Side-chain changes in a minibinder designed against EutN

Target, the bacterial ethanolamine utilization protein EutN: MVIGRLIGSIWATNKYEELDGMKLMRVEVLTGIDAGKQIVCIDTISAGMGERVLVTTGSSAYQFVRERFQKNAPVDAVIVGIIDEDVSL

Starting binder, 90 residues: SREDAIVALFLLIRAMIKASESYKRELEDIAGKSKNSKEVAENLRKLLTKFLIKLIRAASDEAARIFARALFNEISYKDIANTLKKALAQ

Predicted starting complex, target first:
């Protein structure tokens, strides 16, 4: 799990059927050893540009998509929450 | 990674403390009244899940539970308890 900032969308040219209705987003990792790295995340909650986001990764990301959307999509990073701008981190 | 998860947990605990005195008191009770690190982790997961519902604008309670499970599965009970102590000491 990481905390990041949504910095852009990805206009993907390869779209798996399992990802229908989901957007690919570019997230900058804000914390931890990966701070400053950019990762590609599935956005299932329509996060806005510049928002701070909670990202689940690895098998937990796969499980989130399976449980919430009942799809076996090939995902390893998912935006699962938006940190309210009033929350001080 | 485990290190990223520890940092995320630390920041989420700090956010709870800053959000209200009620959260701060519950976190202090967990740190002081739990019998062992496993009990700290179980109680903290429950409290964090409650707080995550407020952070996750479009998510359901189920999404918050999945979040907390994923976070706590990446961190040992000992490191969870230590992270709580560190966050309260700030």
């Amino acid at each position: 799990m990481v905390i990041g900032r949504l910095i852009g969308s990805i206009w993907a040219t390869n779209k798996y059927e399992e990802l229908d209705g989901m957007k690919l987003m570019r997230v900058e990792v804000l914390t931890g050893i990966d701070a400053g790295k950019q990762i590609v995340c599935i956005d299932t909650i329509s996060a806005g540009m510049g928002e701070r986001v909670l990202v689940t990764t690895g098998s937990s990301a796969y499980q989130f998509v399976r449980e919430r959307f009942q799809k076996n999509a090939p995902v390893d990073a998912v935006i699962v929450g938006i940190i309210d701008e009033d929350v001080s981190l | 990674s485990r290190e990223d998860a520890i940092v995320a947990l630390f920041l989420l605990i700090r956010a709870m403390i800053k959000a209200s005195e009620s959260y701060k008191r519950e976190l202090e009770d967990i740190a002081g009244k739990s019998k062992n690190s496993k009990e700290v982790a179980e109680n903290l997961r429950k409290l964090l899940t409650k707080f995550l519902i407020k952070l996750i604008r479009a998510a359901s309670d189920e999404a918050a539970r999945i979040f907390a499970r994923a976070l706590f599965n990446e961190i040992s009970y000992k490191d969870i308890a230590n992270t709580l102590k560190k966050a309260l000491a700030q």

The site on EutN combined nonpolar strand residues, including Val2, Ile3, Leu54 and Val80, with a helix bearing Ser60, Phe64 and Glu67. Met1, the loop from Thr31 to Asp34 and the C-terminal tail also contributed. The starting binder, which was the initial working design, met this surface mainly through helices 1 and 4 and the loop after helix 3. All structures and binding outcomes here were computed rather than measured.

Changing Ala8 to Glu in binder helix 1 was predicted to weaken binding. Alanine had rested against target Ile3, where a larger, charged side chain probably fitted poorly, although the mutant could not be placed reliably on the target.

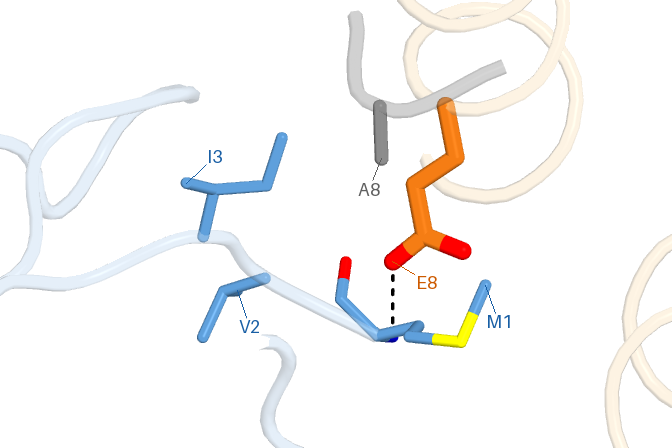
Ala8 to Glu beside target Met1, Val2 and Ile3, with the old side chain gray, the new one orange and target residues blue. These views use one predicted model apiece and draw its polar contacts as dashes; a bond that most other predictions lack is treated as absent in the text.

With Asp4 to Glu, also in helix 1, the modelled interface deteriorated. Aspartate had touched target Val2 and hydrogen-bonded to the Ile33 backbone, close to the negatively charged Asp34. The mutant's placement was uncertain, but the longer side chain may have disturbed that bond while retaining the like charge.

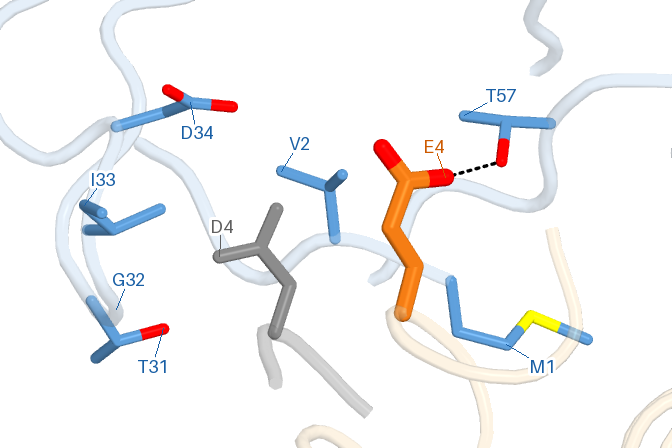
Asp4 to Glu near target Val2, Ile33 and Asp34.

Phe67 to Gln in helix 4 weakened predicted binding and left no dependable structure of the complex. The ring had lain against target Met1, Leu54 and Val80, a nonpolar patch that a polar amide presumably covered less well.

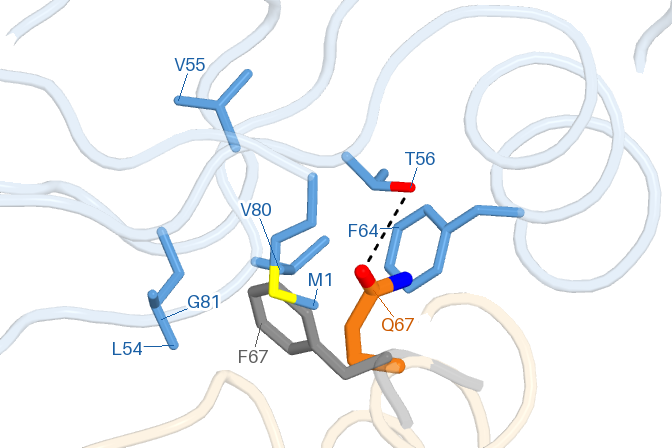
Phe67 to Gln among target Met1, Leu54 and Val80.

The next mutant combined Asp4 to Asn with Leu55 to His, and the modelled interface improved greatly. Asn4 kept the contacts with target Val2 and Ile33 and replaced the like-charge pairing with a hydrogen bond to Asp34. In helix 3, Leu55 had packed against target Ile83 and Val87, whereas histidine only grazed that region. Elsewhere, binder Val7 reached target Gly32, and binder Glu74 hydrogen-bonded to target Ser60. Neither change could be credited alone, and both entered the working design.

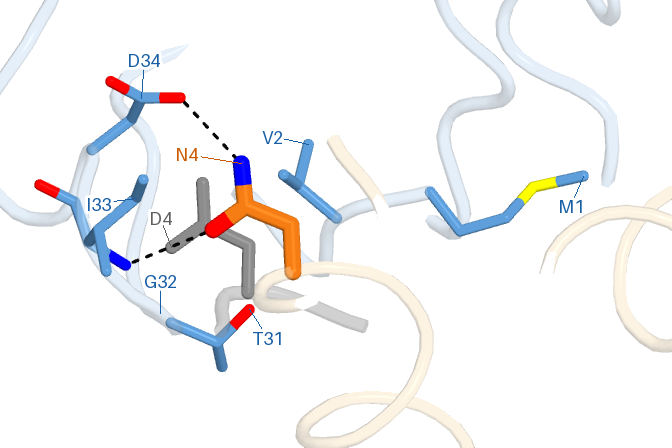
Asp4 to Asn with target Val2, Ile33 and Asp34.

Ala58 to Met, in the loop after helix 3, was predicted to strengthen binding and was carried forward. Alanine had scarcely reached the target, while methionine lay against its Leu54, Val80 and Gly81, apparently filling vacant nonpolar space. Neighbouring contacts also shifted, and binder Ala59 gained a backbone-to-backbone hydrogen bond with target Val80.

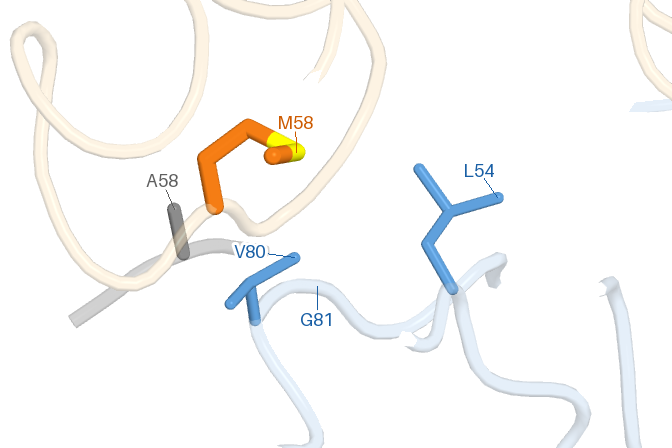
Ala58 to Met beside target Leu54, Val80 and Gly81.

When Glu3 to Asp was paired with Arg57 to Met, the modelled interface deteriorated. Binder position 3 still touched target Ile33. In the loop, Met57 preserved the packing and backbone hydrogen bond with target Ile82 but lost arginine's salt bridges to Glu51 and Asp84, which seemed the likelier cause.

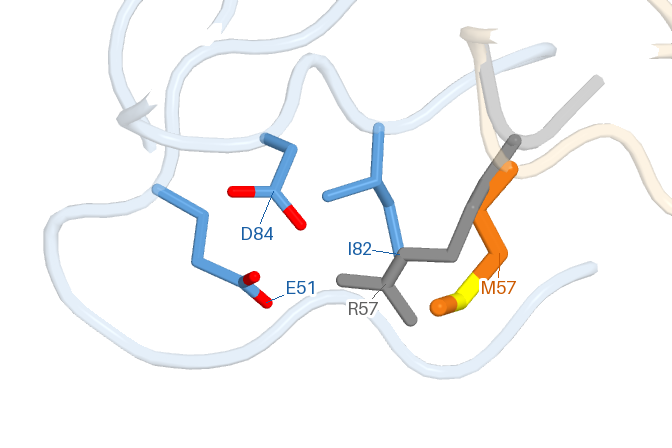
Arg57 to Met near target Glu51, Ile82 and Asp84.

Together, Leu12 to Tyr and Ala15 to Trp were predicted to weaken binding sharply. Both helix 1 positions had made only marginal contact. Tyr12 now met target Leu54, and Trp15 met target Ile83, Val87 and Leu89. However, binder Leu11 left target Ile3, and binder Lys18 lost its packing on target Ser88 and its hydrogen bond to the Leu89 backbone. The bulky rings may have displaced better interactions than they supplied.

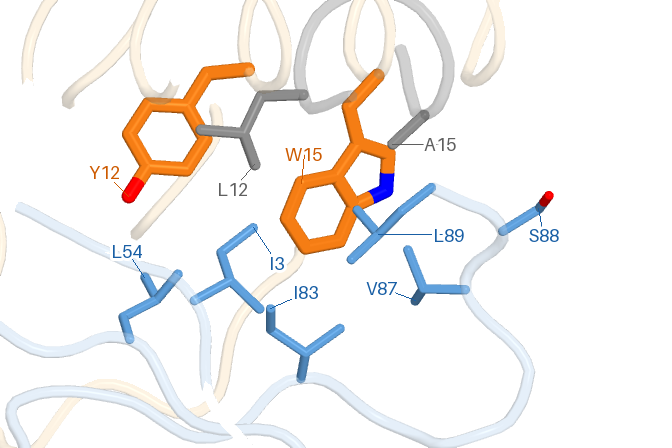
Leu12 to Tyr and Ala15 to Trp with target Ile3, Leu54, Ile83, Val87 and Leu89.

Reverting Asn4 to Asp left predicted binding about the same, and the working design kept asparagine. Aspartate again brought a like charge near target Asp34, but hydrogen bonds to the backbones of Ile33 and Asp34 may have compensated. This suggested that His55 had mattered more to the earlier gain than its sparse contacts implied, or that position 4 mattered less once Met58 was present.

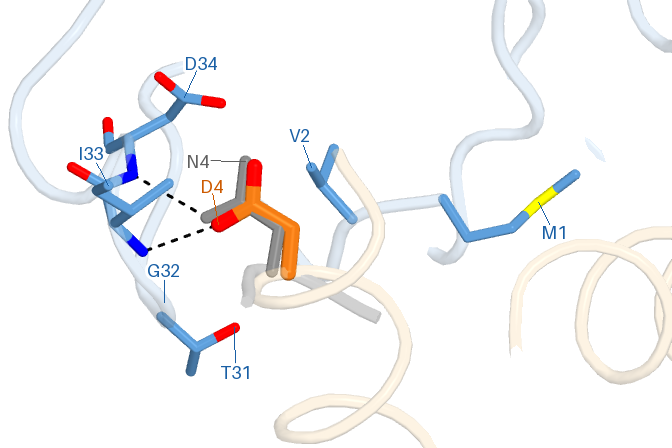
Asn4 to Asp beside target Val2, Ile33 and Asp34.

Ala15 to Gly made little difference to the modelled interface and was not retained. Both residues merely brushed the target's tail, so the methyl group probably contributed little there.

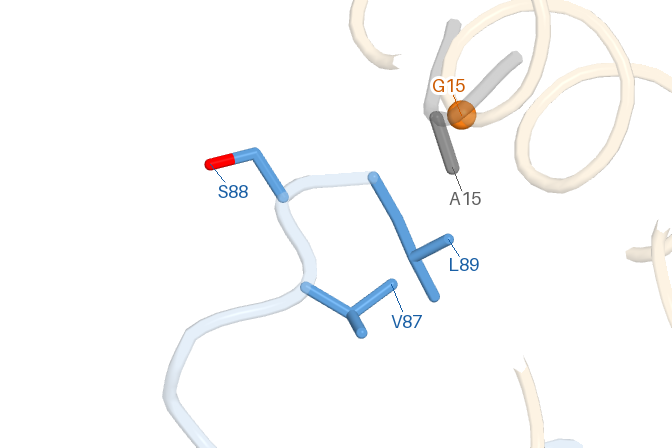
Ala15 to Gly near target Val87, Ser88 and Leu89.

A mutant carrying Leu11 to Ser and Leu52 to Phe had weaker predicted binding. In helix 1, the small, polar serine gave up leucine's packing against target Ile3 and Thr31. Phe52 in helix 3 gained closer contact with target Leu54, but binder Arg57 lost its salt bridge to target Asp84. Either change could have been responsible.

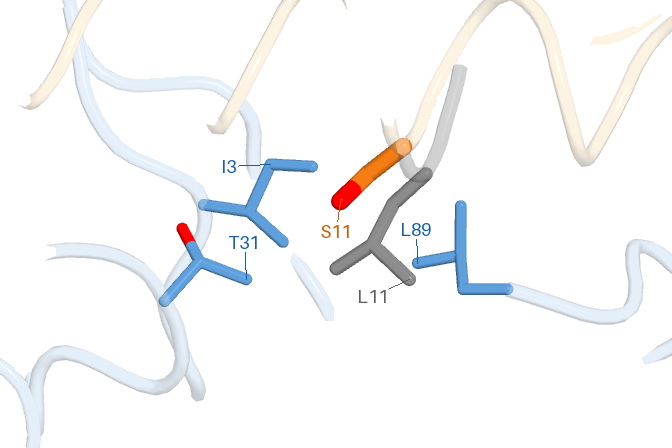
Leu11 to Ser among target Ile3, Thr31 and Leu89.

After Glu74 to His in helix 4, the modelled interface was essentially unchanged. Histidine settled against target Met1, which glutamate had only skimmed, but the added contact brought no evident benefit and Glu74 stayed.

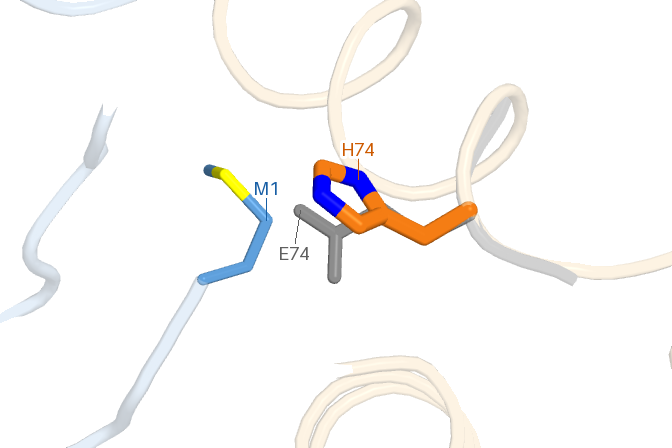
Glu74 to His beside target Met1.

Ile66 to Tyr, on the same helix, was roughly neutral for predicted binding and was not adopted. Isoleucine had lightly touched the target helix, whereas tyrosine packed against its Ser60 and Phe64 and hydrogen-bonded to the Ser60 backbone. The contacts did not explain why no gain followed.

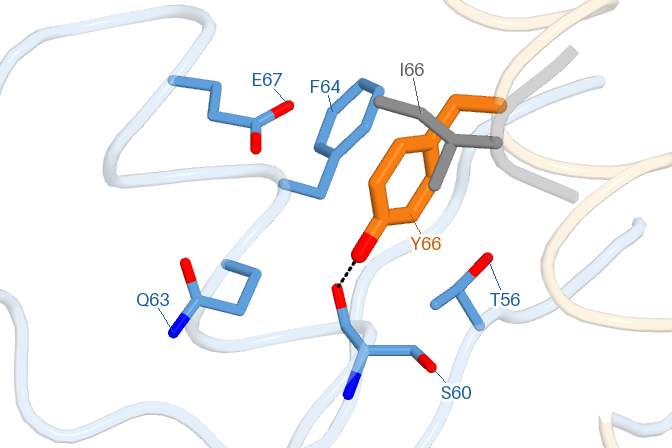
Ile66 to Tyr with target Ser60, Gln63, Phe64 and Glu67.

Combining Ala5 to Met in helix 1 with Leu71 to Val in helix 4 made the modelled interface deteriorate. Position 5 still grazed target Met1, and position 71 still packed against it, so the contacts offered no clear reason. Valine's shorter reach and lower preference for helices may have contributed.

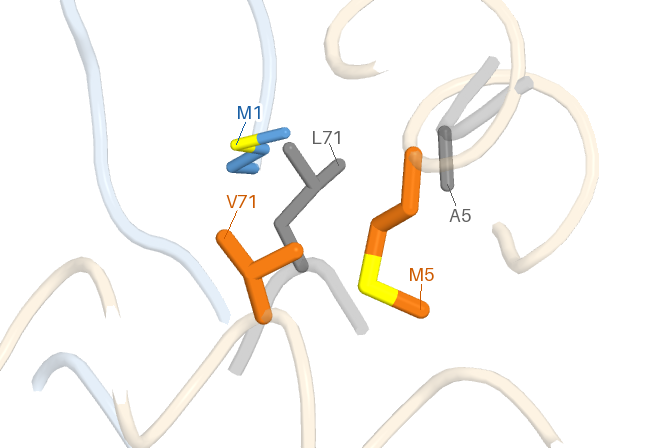
Ala5 to Met and Leu71 to Val around target Met1.

With Ala70 to Leu in helix 4, the modelled interface improved, and the change joined the working design. Alanine had touched target Met1, while leucine instead reached Ser60, Gln63 and Phe64 on the target helix. Binder Ile66 also gained packing against target Glu67 and Arg68, suggesting a closer fit between the two helices.

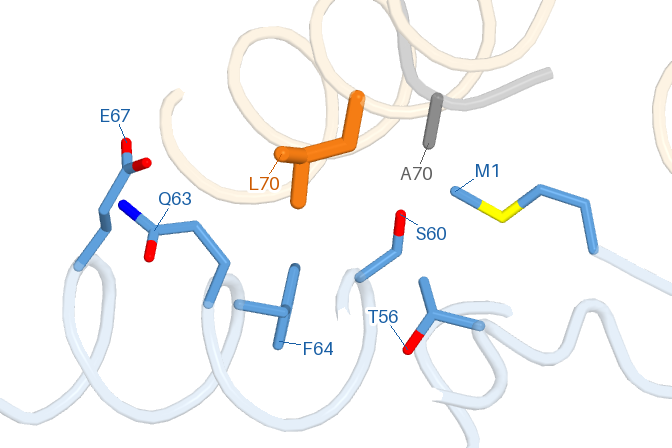
Ala70 to Leu near target Met1, Ser60, Gln63 and Phe64.

Changing Leu70 to Phe was predicted to weaken binding. The ring touched the same target residues as leucine, but binder Phe67 lost contact with target Thr56, as did binder Glu74 with target Met1. The larger, more rigid side chain may have nudged helix 4 out of register.

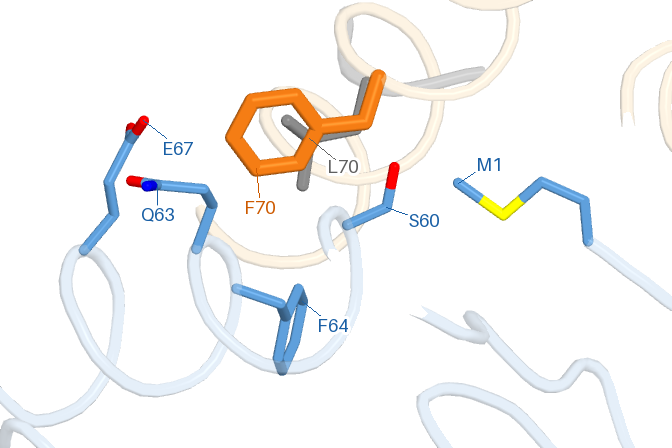
Leu70 to Phe beside target Ser60, Gln63 and Phe64.

Ser1 to Ile together with Met58 to Asp weakened predicted binding. The binder's first residue remained at the fringe of target Ile33. Asp58 lost methionine's packing against target Leu54 and Val80, and contacts shifted in both the binder loop and helix 1. A short, charged side chain at this nonpolar patch was the more plausible cause, although it was not tested alone.

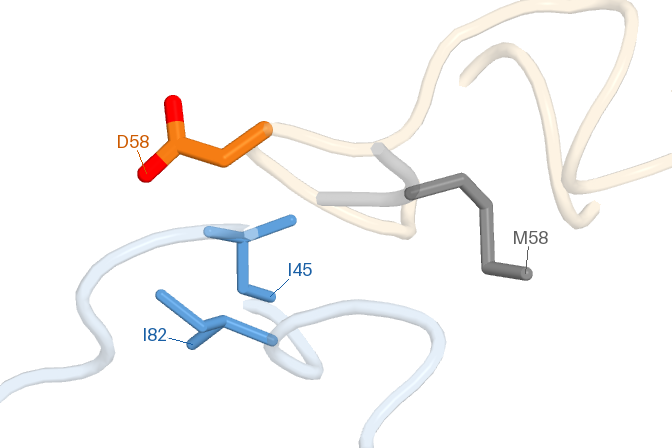
Met58 to Asp near target Ile45 and Ile82, with the old binder laid onto the new pose.

The best design overall carried Asp4 to Asn, Leu55 to His, Ala58 to Met and Ala70 to Leu, and its modelled interface was greatly improved over the start.

Final binder: SRENAIVALFLLIRAMIKASESYKRELEDIAGKSKNSKEVAENLRKLLTKFLIKHIRMASDEAARIFARLLFNEISYKDIANTLKKALAQ

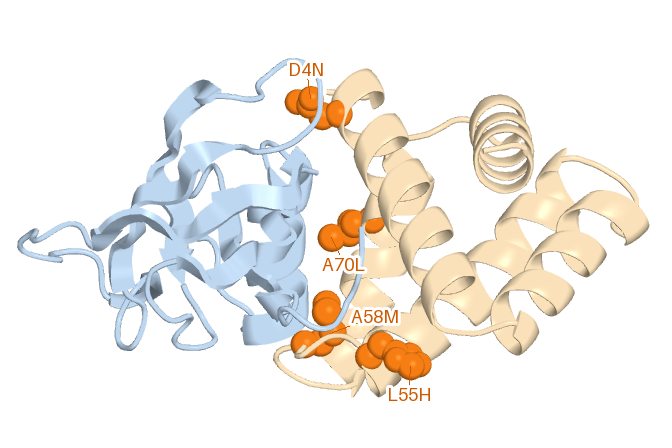
The whole final complex, with the target pale blue, the binder pale orange and side chains that differ from the start as orange spheres.

Taken together, the predictions favored a binder that covered EutN's nonpolar surface with suitably sized hydrophobic side chains: Met58 and Phe67 over target Leu54 and Val80, and Leu70, in preference to alanine or phenylalanine, against the target helix. Paired changes gave less direct support for keeping Leu11 against target Ile3, Leu71 against target Met1, and a positive Arg57 between target Glu51 and Asp84. With His55 and Met58 present, binder position 4 accepted either asparagine or aspartate, both short side chains that hydrogen-bonded to the target loop.

The predictions argued against glutamate at binder positions 4 and 8 and glutamine at 67, and more tentatively against aspartate at 58. Large aromatic residues at 12 and 15 together were especially unfavorable, while added contact at 66 or 74 brought no clear gain. Extra bulk appeared useful only where it filled available space and left the main surrounding interactions intact.